# Designing a minibinder against a halobacterial DUF211 protein

The site on this DUF211 domain-containing protein from Halobacteria posed a mixed chemical problem. Its strands and loops presented a small hydrophobic patch among acidic side chains, a histidine and exposed backbone. A binder had to cover the nonpolar surface while accommodating polar groups that would otherwise be satisfied by water.

Target sequence: MAPIRRLVLDVLKPHSPSTVEFAREVAASTGVAGVNTTLLETDREVQNLRIIAEGEDIDVDEVERRIGDLGGTVHSIDEVVAGERLVEYRDQPQDWSPS

Starting binder, 94 residues: SDEELFEFVLELVADFDDGDVSFEELFDFVVLLFEIVIEYDGRYNREIFLIGFRYYFRFAQEARRNPELRGGYRQLGRLYRRARARIREIERQQ

The binder met the site with its third and fourth helices. Each variant was made from the baseline, the best design up to that point, and compared with it. All structures and outcomes were computed, and none was confirmed by experiment.

## Helix 3 and the hydrophobic patch

Phe57Thr replaced a binder ring that lay against the target's Leu12, Lys13, Pro14 and Val46. The variant was predicted to underperform the baseline by a wide margin, and it could not be placed reliably on the target. Threonine is probably too small and polar to cover this patch, and its branched side chain is also less suited to a helix.

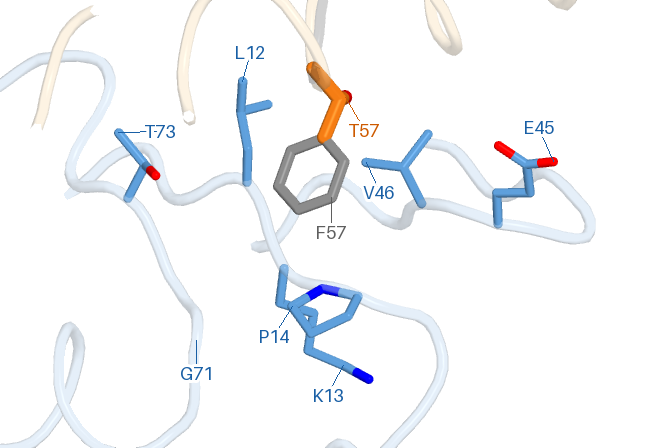
Phe57Thr is overlaid on the earlier design's pose, with the old side chain in gray, the new one in orange and target residues, including Leu12, Lys13, Pro14 and Val46, in blue. The close-ups each come from a single predicted structure, whose polar contacts are dashed; the discussion ignores those that don't recur across predictions.

## The target's rim from Gly68 to Asp78

Arg64Ser shortened a helix 3 residue that hydrogen-bonded to the backbone of target Gly68 and rested against Gly68 and Thr73. The binder's modelled hold became far looser. No dependable binding arrangement emerged, but a plausible reading is that serine could not reach the backbone groups available to a long, basic side chain.

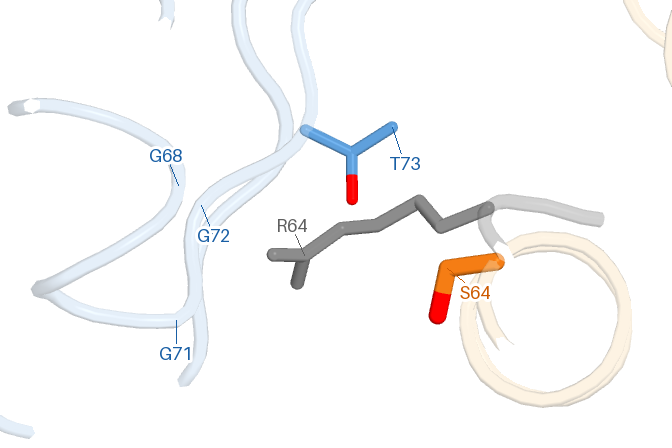
Arg64Ser is shown with target Gly68, Gly71, Gly72 and Thr73.

Ser1Gly + Arg64Lys + Arg81Asp combined a different substitution at that position with changes at the binder's N-terminus and on helix 4. Ser1 had no lasting target contact, whereas Arg81 formed salt bridges with target Asp10 and Asp78 and a hydrogen bond to Ser76. Predicted affinity rose sharply, and this variant became the baseline.

Lys64 hydrogen-bonded to the backbone of target Gly72 and stayed against Thr73, while Asp81 hydrogen-bonded to target His75. Other binder residues adjusted: Phe53 gained contact with target Leu12, Arg54 with Arg44, and Tyr80 with His75, while Phe49 left target Glu41 and Tyr80 left Asn48. A shorter residue at 81 may have let the helices settle more favorably despite the lost salt bridges, but no single substitution could be credited with the gain.

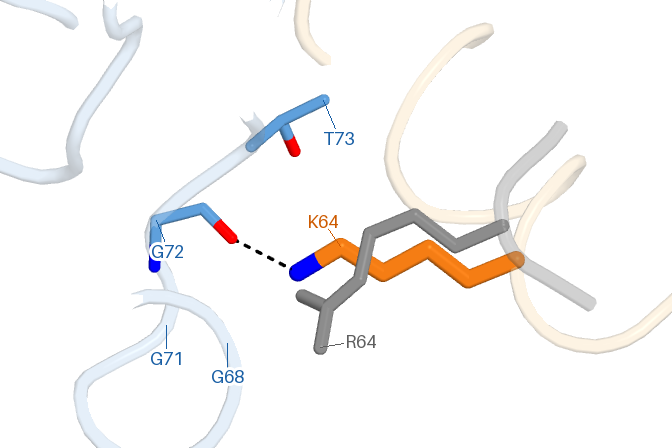
Arg64Lys is shown beside target Gly68, Gly71, Gly72 and Thr73.

## The binder's periphery and the contact with target Glu41

Tyr40His altered a binder loop residue that made no steady contact with the target. Predicted recognition was intact, at about the baseline level, and the substitution was not carried forward. Histidine did not engage the target either, which probably explains the indifference.

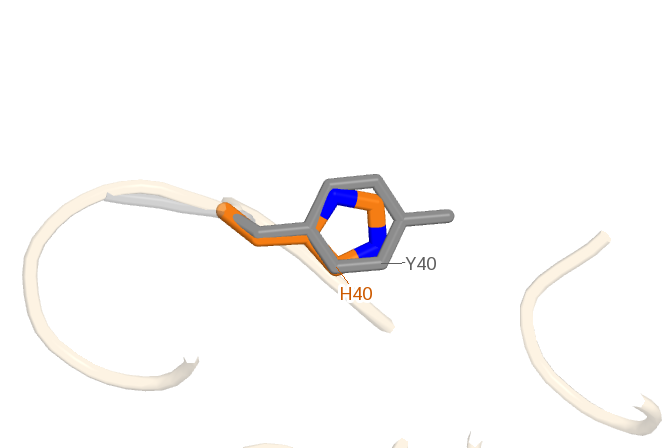
Tyr40His is shown with no target residue near enough to draw.

Arg46Met removed the helix 3 charge that paired with target Glu41. This variant was computed to fall short of the baseline. Methionine found no stable partner on the target, suggesting that a long side chain was not enough here without the positive charge.

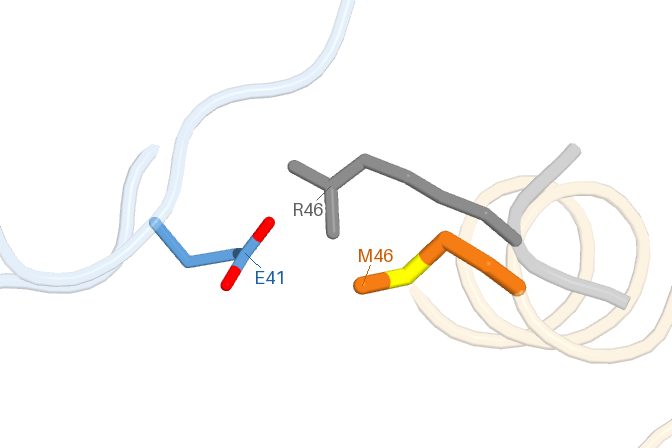
Arg46Met is shown with target Glu41.

Glu3Asp trimmed a helix 1 side chain that lay outside the interface. The predicted hold was neither appreciably tighter nor looser, so Glu3 stayed. Aspartate kept the charge and likewise made no lasting target contact, presumably leaving the binding surface undisturbed.

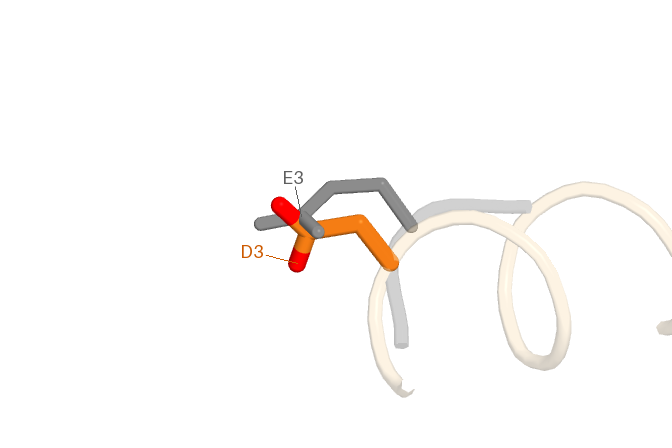
Glu3Asp is shown with no target residue within drawing distance.

## Around the target strand bearing Thr73 and His75

Ala60Lys put a long, charged side chain on helix 3 where alanine had only grazed target Thr73. Predicted affinity fell steeply. Lysine did pack against Thr73, so added contact was no guarantee of a better design. It probably crowded a closely fitting spot, or brought a charge into it with nothing to compensate.

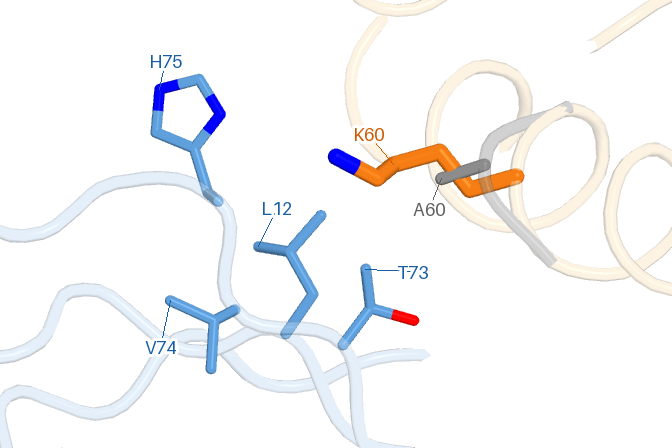
Ala60Lys is shown with target Leu12, Thr73, Val74 and His75.

Asp81Gln replaced the helix 4 carboxylate that hydrogen-bonded to target His75 with a longer, neutral amide. Modelled recognition was far poorer. Glutamine still bonded to His75 and also leaned against it, but binder Gln61 lost a hydrogen bond to the backbone of target Gly71. The extra length may have shifted the binder, and the missing charge may have weakened the pairing with histidine.

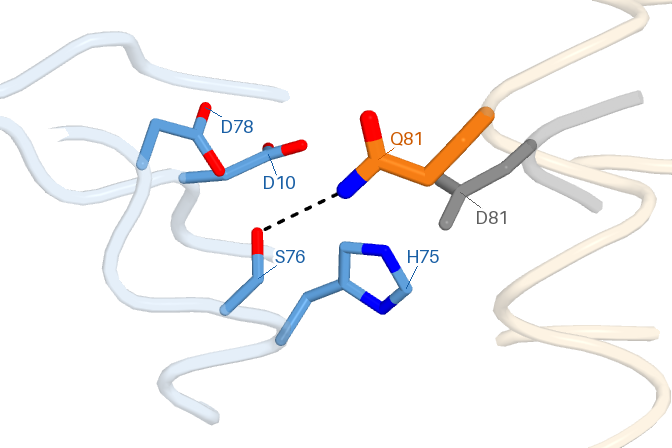
Asp81Gln is shown with target Asp10, His75, Ser76 and Asp78.

Lys64Leu + Gly77Ala + Tyr80Lys changed both interface helices. Lys64 had bonded to the backbone of target Gly72 and touched Thr73, while on helix 4 Gly77 had brushed target His75 and Tyr80 had packed against it. The set was predicted to perform far below the baseline, and it yielded no trustworthy model of the complex. Losing a hydrogen-bond donor at 64, adding bulk at 77 or removing the ring at 80 could each have contributed.

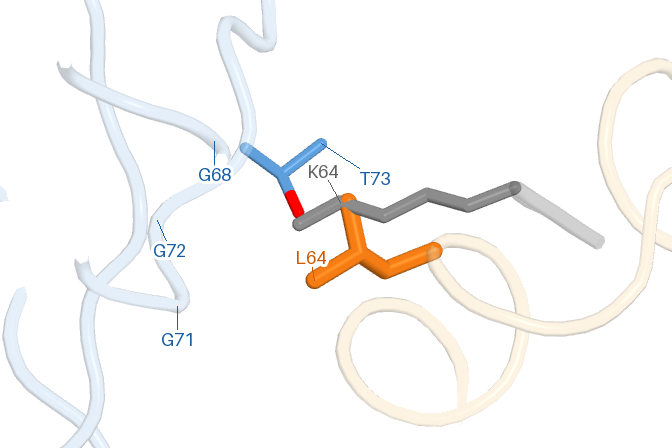
Lys64Leu is shown with target Gly68, Gly71, Gly72 and Thr73.

## Charged contacts from helices 1 and 4

Asp17Ala removed a helix 1 carboxylate that formed a salt bridge with target Arg44. The computed hold was essentially unchanged, and the baseline kept Asp17. Alanine made no steady contact, so the bridge appeared dispensable. Ion pairs often contribute little when their attraction only just repays the cost of shedding water.

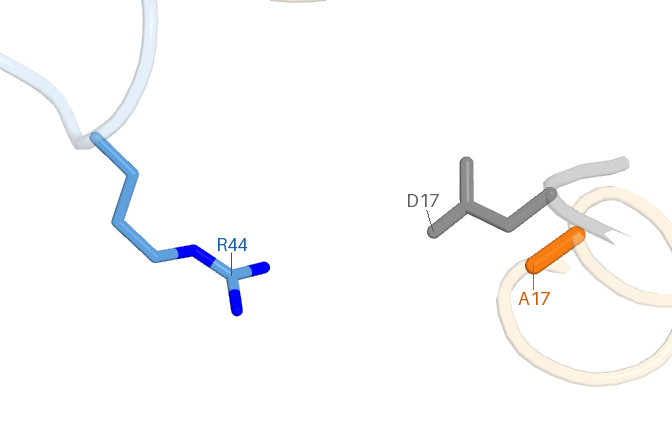
Asp17Ala is shown with target Arg44.

Asp81Glu lengthened the binder's hydrogen-bonding partner for target His75 while preserving its charge. Predicted affinity fell. Like glutamine, glutamate kept the bond and added packing against His75. That both longer residues fared worse suggested a need for aspartate's short reach, and the milder loss with glutamate suggested that negative charge helped too.

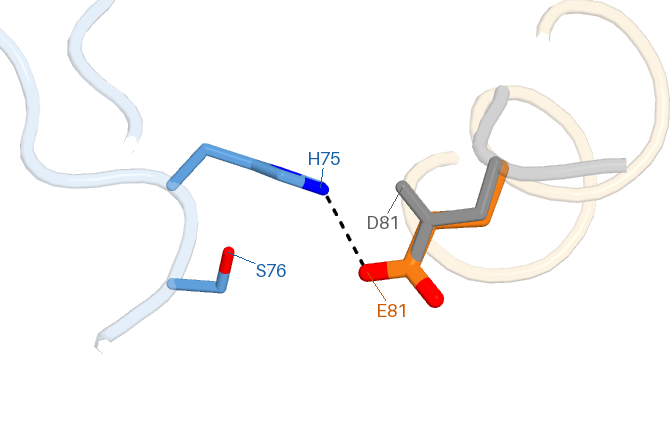
Asp81Glu is shown with target His75 and Ser76.

Arg84Gln neutralized a helix 4 residue that formed a salt bridge with target Asp10 and a hydrogen bond to Asn48. Recognition of the target was predicted to be poorer. Glutamine preserved the bond to Asn48, leaving the lost pairing with Asp10 as the likely cause.

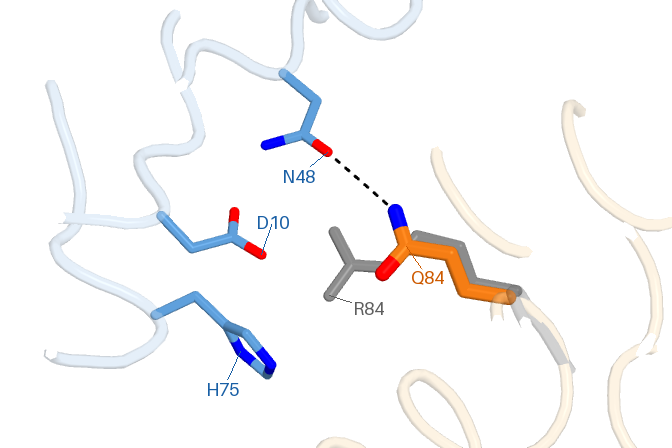
Arg84Gln is shown with target Asp10, Asn48 and His75.

## Along the face of helix 3

Phe53Leu reduced a binder side chain that spread across target Leu12, Glu41, Asp43, Val46, Gln47 and Asn48. The variant was predicted to outperform the baseline and took its place.

Leucine confined its packing to target Leu12 and Val46. Binder Tyr80 regained its hydrogen bond to target Asn48 as binder Arg84 lost its own, and Lys64 no longer rested on target Thr73. The smaller aliphatic group may have fitted the hydrophobic patch without pressing on its polar neighbors.

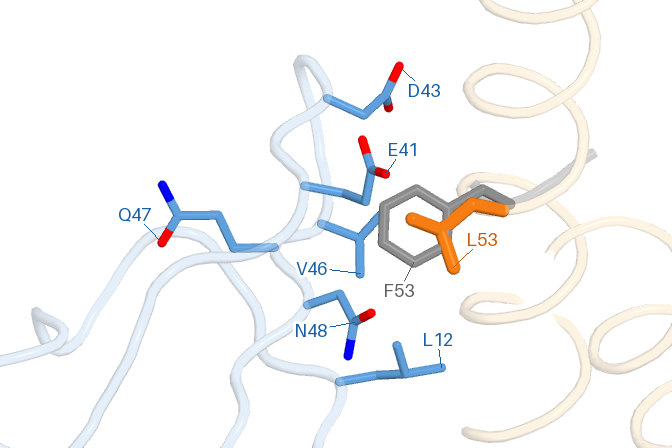
Phe53Leu is shown with target Leu12, Glu41, Asp43, Val46, Gln47 and Asn48.

Arg58Ile + Gln61Thr + Lys64Glu altered a run of polar residues on helix 3. Arg58 had paired with target Glu45 while lying near the like-charged Arg44, Gln61 had hydrogen-bonded to target Thr73, and Lys64 to the backbone of target Gly72. The modelled hold was much looser.

Ile58 made no persistent contact, Thr61 scarcely reached Thr73, and Glu64 bonded to Thr73 instead of the backbone. Binder Arg84 recovered its bond to target Asn48. The lost polar contacts and the more negative charge facing an acidic target probably both mattered, though the substitutions' effects could not be separated.

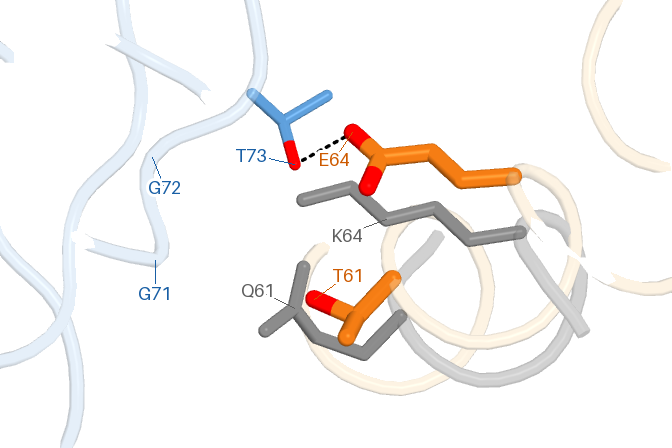
Lys64Glu and Gln61Thr are shown with target Gly71, Gly72 and Thr73.

## Around target Leu12 and Asn48

Tyr80Phe removed the hydroxyl from a helix 4 residue that hydrogen-bonded to target Asn48 and lay against His75. Predicted affinity dropped sharply, and the binder's position on the target became uncertain. The hydroxyl appeared important, but its bond to Asn48 was an incomplete explanation, since an earlier baseline had done well without that bond.

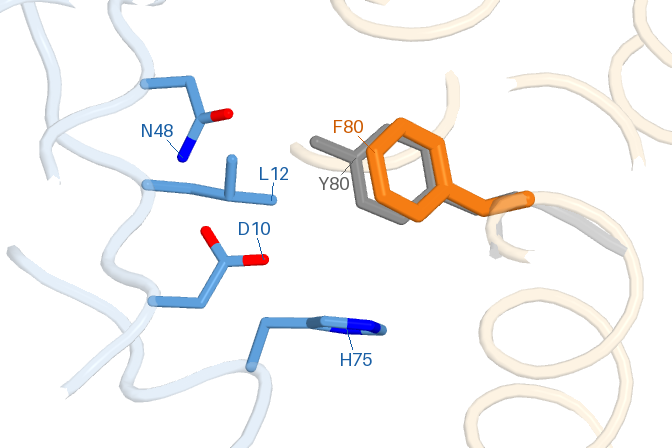
Tyr80Phe is overlaid on the earlier design's pose, with target Asp10, Leu12, Asn48 and His75.

Leu53Met placed a longer, unbranched side chain where the binder's leucine touched target Leu12 and Val46. Predicted recognition was better, and the variant became the baseline. Methionine kept those contacts and also reached target Glu41, while the hydrogen bond to target Asn48 passed from binder Tyr80 to Arg84. Its flexibility probably let it fill the space more fully than leucine without the rigid bulk of phenylalanine.

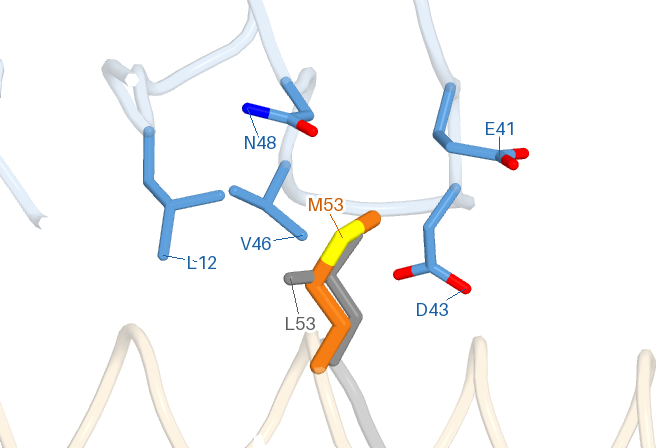
Leu53Met is shown with target Leu12, Glu41, Asp43, Val46 and Asn48.

## The interface as a whole

The best design was this Leu53Met variant, which differed from the start by Ser1Gly + Phe53Met + Arg64Lys + Arg81Asp. It was predicted to bind far better than the starting design, and its interface was modelled with confidence.

Final sequence: GDEELFEFVLELVADFDDGDVSFEELFDFVVLLFEIVIEYDGRYNREIFLIGMRYYFRFAQEAKRNPELRGGYRQLGRLYDRARARIREIERQQ

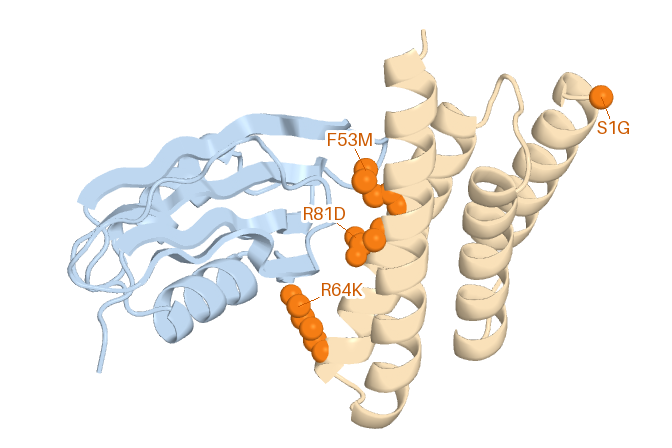
The final complex is shown with the target in pale blue, the binder in pale orange and the side chains that differ from the start as orange spheres.

Over the target's Leu12 and Val46, the predictions favored hydrophobic cover from helix 3: phenylalanine at binder position 57, and a flexible nonpolar residue at 53, where methionine led leucine and leucine led phenylalanine. Near target Gly72 and Thr73, they favored a small residue at 60 and a long, basic hydrogen-bond donor at 64. Binder Leu50, Arg54 and Tyr56 also lay in the interface but were never varied, and Arg58 and Gln61 were changed only in combination.

On helix 4, the predictions favored tyrosine at 80 and the short, acidic aspartate at 81, both against target His75. They also favored arginine at 84 opposite target Asp10, and at 46 on helix 3 opposite target Glu41. Binder positions 3, 17 and 40 tolerated the substitutions tried, even though the change at 17 cost a salt bridge.

By the same predictions, the changes to avoid in the binder were small polar residues at 57 or 64, a long charged residue at 60, a longer side chain at 81, loss of the Tyr80 hydroxyl, and loss of positive charge at 46 or 84.